Substitutions in a nanobody designed against dihydrodipicolinate reductase

Target, dihydrodipicolinate reductase from Rhodobacterales (possibly a single domain): MSDKLIWQRINNVGMFCEQITGKHLTSGGLEFVIYPDGRISGTADGQKFSGSWVWRDGFFCRKAELEGKDLGVDCEVIEISNDQMRYTRDKGMGDSAVVEIGKSVPG

Starting nanobody, numbered sequentially along the chain: EVQLVESGGGLVQAGGSLRLFCAASGFTVSKYDMAWLRQAPGKRREWVALILNNGVIHYADSVKDRFTISRDNAKNTVSLQMNSLKPEDTAIYFCARWGSFSPTLWGQGTQVTVSS

All structures and outcomes here were computer predictions, not laboratory measurements.

Step 1. With histidine in place of Thr104 in CDR3, the nanobody was predicted to bind worse. Threonine had lain against target Asp95 and hydrogen-bonded to it, whereas histidine rested on target Ala97. Losing that bond may have been the cost, and the starting design remained the baseline.

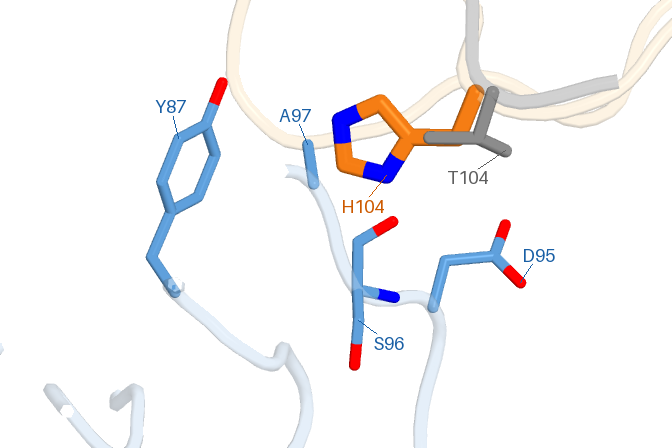
Histidine in place of Thr104 near target Asp95 and Ala97, with the old side chain gray, the new one orange and target residues blue. Here and below, any dashes link polar atoms that lie close in one sampled model; the discussion ignores those that don't recur across predictions.

Step 2. Leucine in place of Trp98 in CDR3 sent computed binding sharply down. The indole had covered target Leu66, but leucine only grazed target Arg89 and Asp95, and binder Thr104 no longer nestled against Asp95. The smaller side chain probably could not reach the hydrophobic surface.

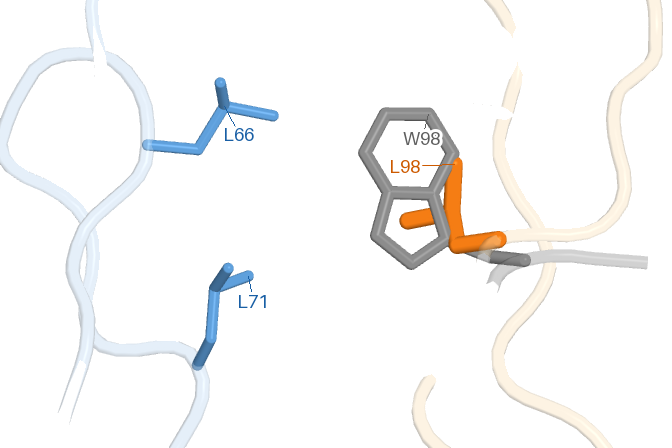
Leucine in place of Trp98, with target Leu66 and Leu71.

Step 3. Aspartate in place of Gly99 in CDR3 gave far worse predicted binding. Glycine had hydrogen-bonded through its backbone to target Arg89. The variant could not be placed reliably, though a carboxylate near target Asp95 may have been unfavorable.

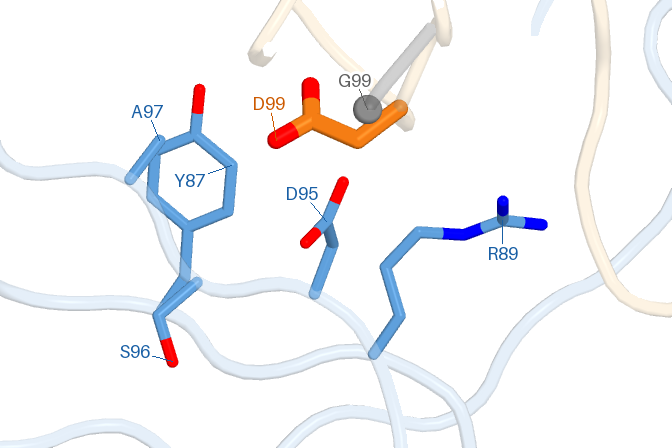
Aspartate in place of Gly99, with target Tyr87, Arg89 and Asp95.

Step 4. Phenylalanine in place of Tyr32 in CDR1, with asparagine in place of Ser100 and glycine in place of Ser102 in CDR3, lowered computed binding greatly. Tyr32 had touched target Asp95, Ser100 had hydrogen-bonded to target Arg62 and Glu76, and Ser102 had brushed target Leu30. No dependable complex emerged, and no single substitution could be blamed.

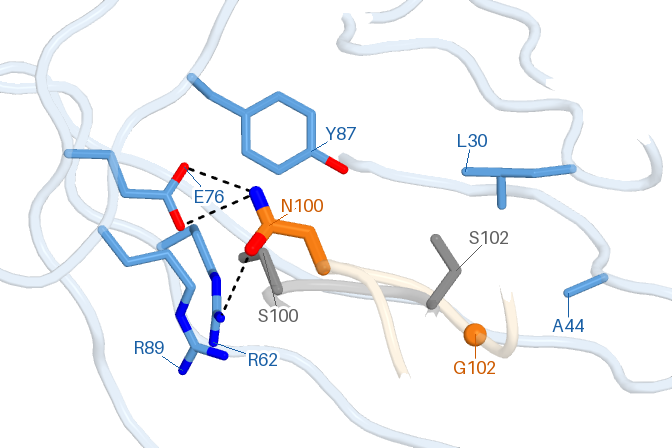
Asparagine in place of Ser100 and glycine in place of Ser102, with target Leu30, Arg62 and Glu76.

Step 5. With aspartate in place of Tyr32, valine in place of Gly99 and tyrosine in place of Phe101 in CDR3, the nanobody was predicted to bind better and became the baseline. Valine traded glycine's backbone bond for side-chain contact with target Tyr87, Arg89, Asp95, Ser96 and Ala97. Tyr101 kept phenylalanine's place among target Phe32, Phe49, Arg62, Ala64 and Tyr87. Binder Asp32 sat against the like-charged target Asp95, and the hydrogen bonds from binder Ser100 to Arg62 and binder Thr104 to Asp95 disappeared. Valine's added packing was a plausible source of the gain, but was not isolated.

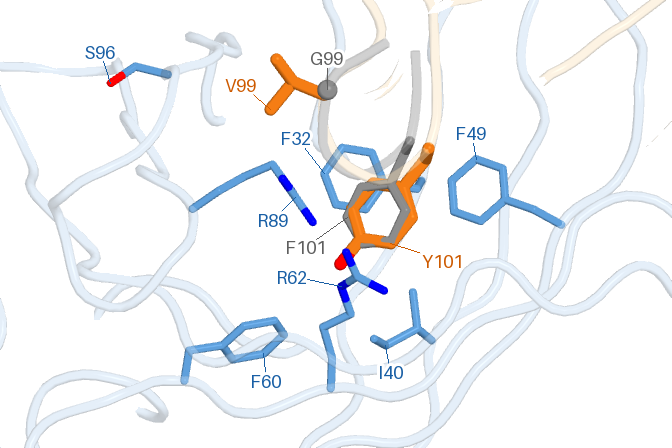
Tyrosine in place of Phe101 and valine in place of Gly99, with target Phe32, Phe49, Arg62, Arg89 and Ser96.

Step 6. Isoleucine in place of Val99 raised computed binding, and this variant became the baseline. It retained contact with target Tyr87, Asp95, Ser96 and Ala97, though not Arg89. No new partner explained the gain; the extra carbon may have filled the site more snugly.

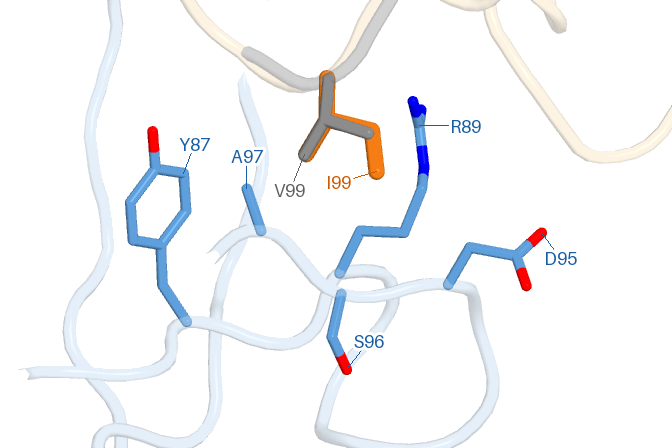
Isoleucine in place of Val99, with target Tyr87, Arg89 and Asp95 to Ala97.

Step 7. Aspartate in place of His58 in CDR2, tryptophan in place of Ile99 and methionine in place of Ser102 made predicted binding much worse. His58 had lain along target Lys69 and Asp70, hydrogen-bonding to the latter's backbone, and Ser102 had met target Leu30. The variant's position was uncertain. Repulsion from Asp70 and crowding by the larger CDR3 side chains were both possible.

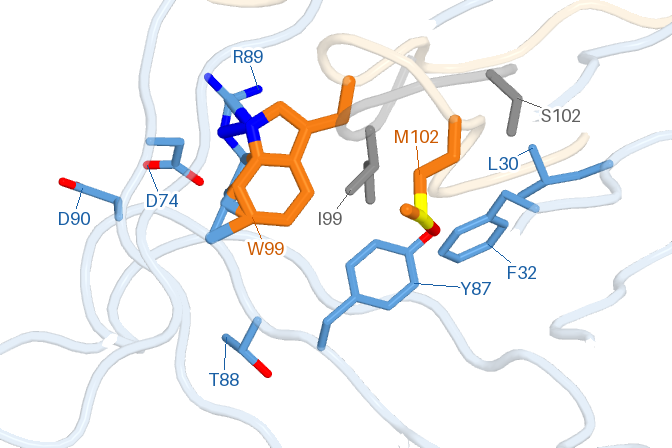
Tryptophan in place of Ile99 and methionine in place of Ser102, with target Leu30, Phe32, Tyr87 and Arg89.

Step 8. With glycine in place of Ile99, computed binding went down. The backbone bond to target Arg89 returned, and binder Trp98 formed another, but isoleucine's packing against target Tyr87 and Asp95 to Ala97 was gone. This single substitution suggested that filling the site mattered more than those bonds.

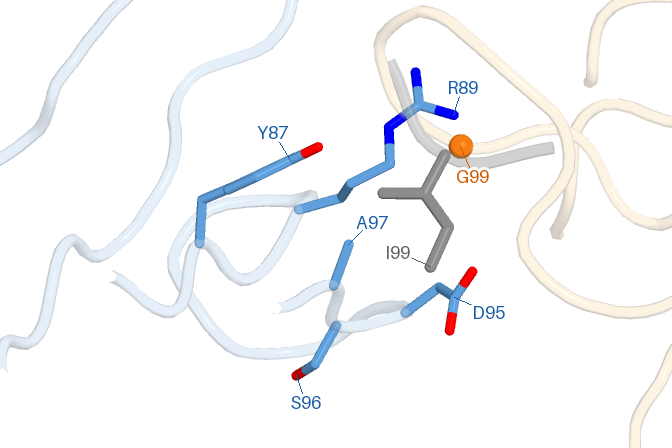
Glycine in place of Ile99, with target Tyr87, Arg89 and Asp95 to Ala97.

Step 9. Isoleucine in place of both Leu50 and Asn53, with arginine in place of Tyr59, all in CDR2, left predicted binding about the same. Before and after, these positions only skimmed target Leu71, Arg89 and Lys69, respectively, which probably explained their tolerance. The baseline was kept.

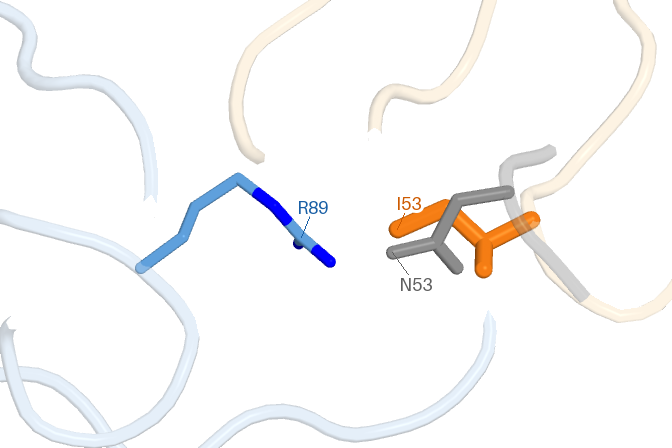
Isoleucine in place of Asn53, with target Arg89.

Step 10. With asparagine in place of Ile99, isoleucine in place of Ser100 and phenylalanine in place of Tyr101, the nanobody was predicted to bind far worse. Asn99 still touched target Tyr87 and bonded to the backbone of Asp95, but left Ser96 and Ala97. Ile100 lay against target Glu76 without serine's hydrogen bond. Phe101 shifted from target Arg62 and Tyr87 toward Leu30 and Ile40. Since phenylalanine had served in the starting design, the reversed polarity at positions 99 and 100 seemed the likelier cause.

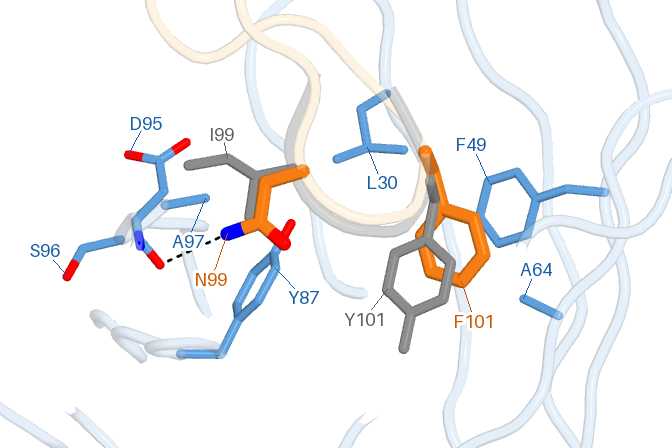
Phenylalanine in place of Tyr101 and asparagine in place of Ile99, with target Leu30, Phe49, Tyr87 and Asp95.

Step 11. Computed binding fell steeply with proline in place of Leu52 in CDR2. Leucine had made a hydrophobic contact with target Leu71, and no trustworthy arrangement was found without it. Proline may have removed that contact, distorted the binder's backbone, or both.

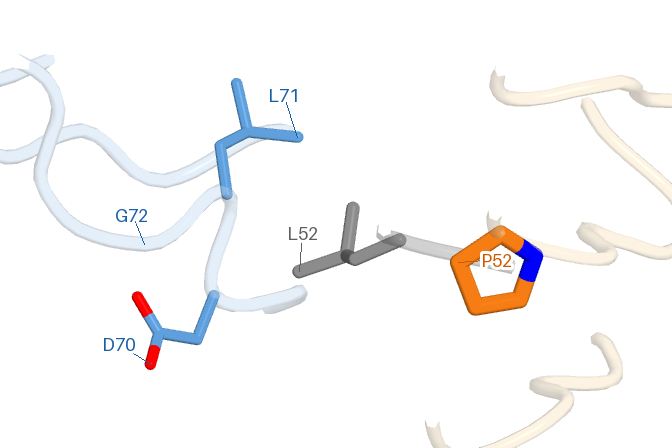
Proline in place of Leu52, with target Asp70, Leu71 and Gly72.

Step 12. Glycine in place of Asp32 was predicted to bind worse. It relieved the like-charge pairing with target Asp95 but gave up nearly all contact there, and binder Ser100 drew away from target Tyr87. A side chain's packing, or its restraint on CDR1, apparently outweighed any repulsion.

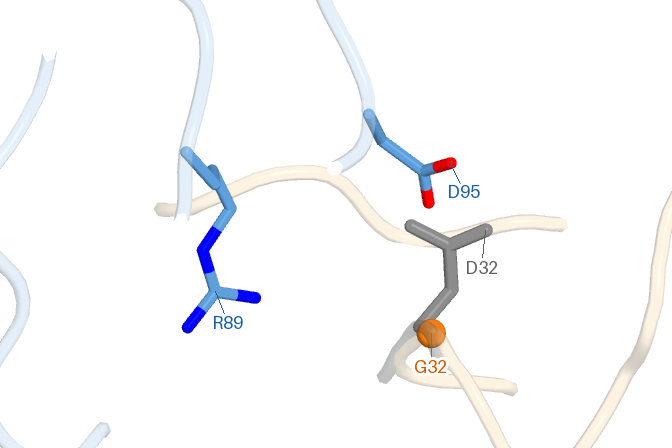
Glycine in place of Asp32, with target Arg89 and Asp95.

Step 13. Asparagine in place of Asp33 in CDR1, aspartate in place of Ser100 and phenylalanine in place of Tyr101 brought a large drop in computed binding. The complex was not modelled with confidence. Neutralizing Asp33 would have removed its salt bridge with target Arg89, and Asp100 would have faced the acidic target Glu76; either could have contributed.

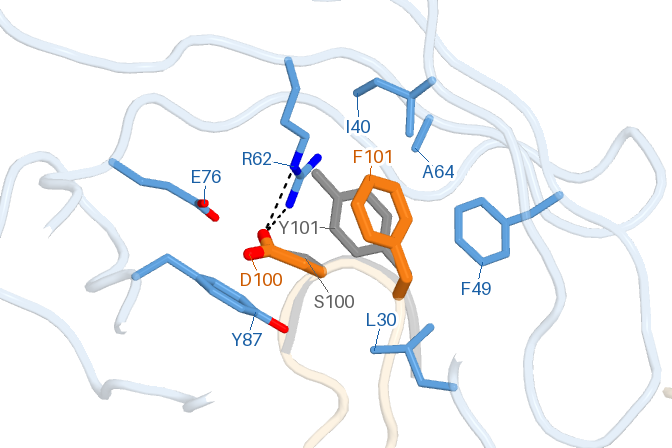
Phenylalanine in place of Tyr101 and aspartate in place of Ser100, with target Phe49, Arg62, Glu76 and Tyr87.

Step 14. Arginine in place of both Tyr59 and Tyr101, with valine in place of Thr104, gave much worse predicted binding and no reliable complex. Positions 59 and 104 had been marginal contacts, and Arg59 had been tolerated in step 9. Suspicion therefore fell on Arg101, which replaced a ring with a positive charge in a largely hydrophobic pocket bordered by target Arg62.

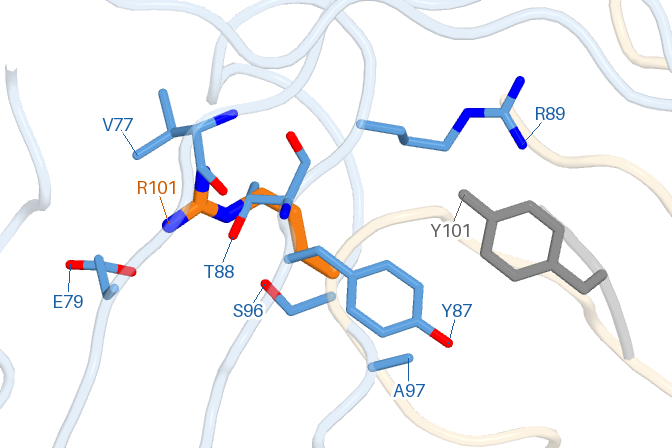
Arginine in place of Tyr101, laid onto the earlier design's pose, with target Glu79, Tyr87 and Arg89.

Step 15. With arginine in place of Tyr59, leucine in place of Ile99 and glutamine in place of Tyr101, computed binding went far down. The binding mode was unresolved. Glutamine was probably a poor partner for target Phe32 and Phe49, although leucine's different branching might also have spoiled the fit beside target Tyr87.

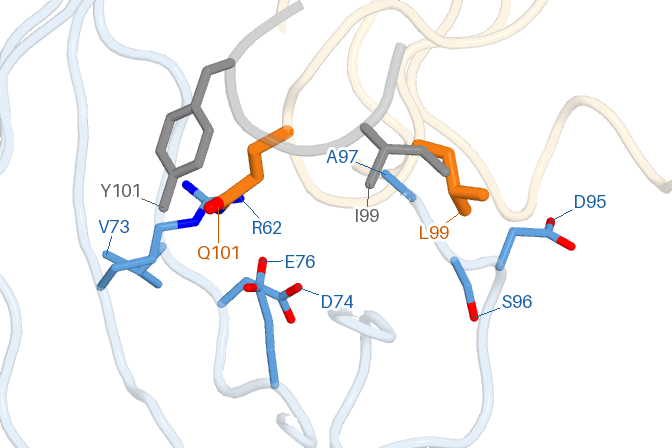
Glutamine in place of Tyr101 and leucine in place of Ile99, laid onto the earlier design's pose, with target Arg62, Glu76 and Asp95.

Step 16. Tryptophan in place of Phe27 in CDR1, isoleucine in place of Leu50 and arginine in place of Ser100 made predicted binding far worse, with no convincing placement. Phe27 and Leu50 had scarcely reached the target, and Ile50 had been tolerated in step 9. Arginine may have been too long for serine's site by target Glu76 and Tyr87, or tryptophan may have disturbed CDR1.

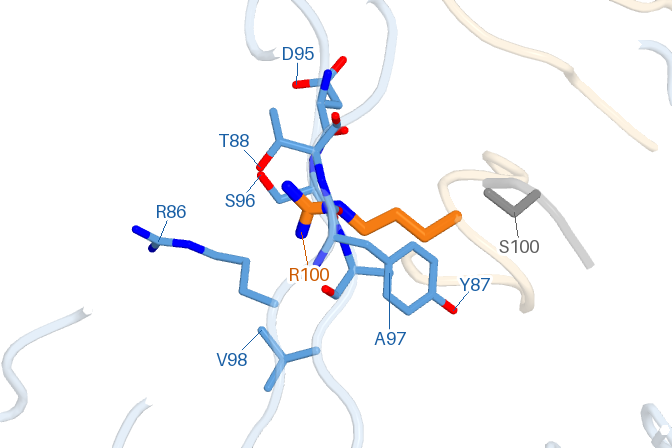
Arginine in place of Ser100, laid onto the earlier design's pose, with target Arg86, Tyr87 and Asp95.

The best design was that of step 6, carrying Asp32, Ile99 and Tyr101. It had a confidently modelled interface and was predicted to bind far better than the starting nanobody.

Final sequence: EVQLVESGGGLVQAGGSLRLFCAASGFTVSKDDMAWLRQAPGKRREWVALILNNGVIHYADSVKDRFTISRDNAKNTVSLQMNSLKPEDTAIYFCARWISYSPTLWGQGTQVTVSS

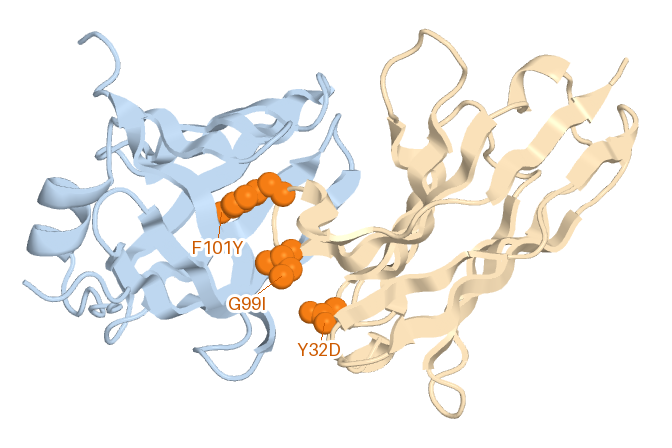
The final complex, with the target pale blue, the binder pale orange and side chains differing from the start as orange spheres.

For this target, the predictions favored a CDR3 with tryptophan at 98 over target Leu66 and Leu71, and a branched hydrophobic residue at 99, best isoleucine, against target Tyr87 and Asp95 to Ala97. Less directly, they favored a small hydrogen-bond donor at 100 for target Glu76 and an aromatic ring at 101 beside target Phe32 and Phe49.

Around this core, the favored design kept a side chain at 32, Leu52 against target Leu71 and His58 at target Asp70. Salt bridges joined binder Asp33, Arg45, Asp61 and Arg97 to target Arg89, Asp45, Lys69 and Asp95, respectively, though none was tested alone.

The predictions argued against leucine at 98, glycine or aspartate at 99, glycine at 32, proline at 52 and histidine at 104. Replacing Ser100 or removing the ring at 101 also looked unfavorable, but only in combination with other substitutions.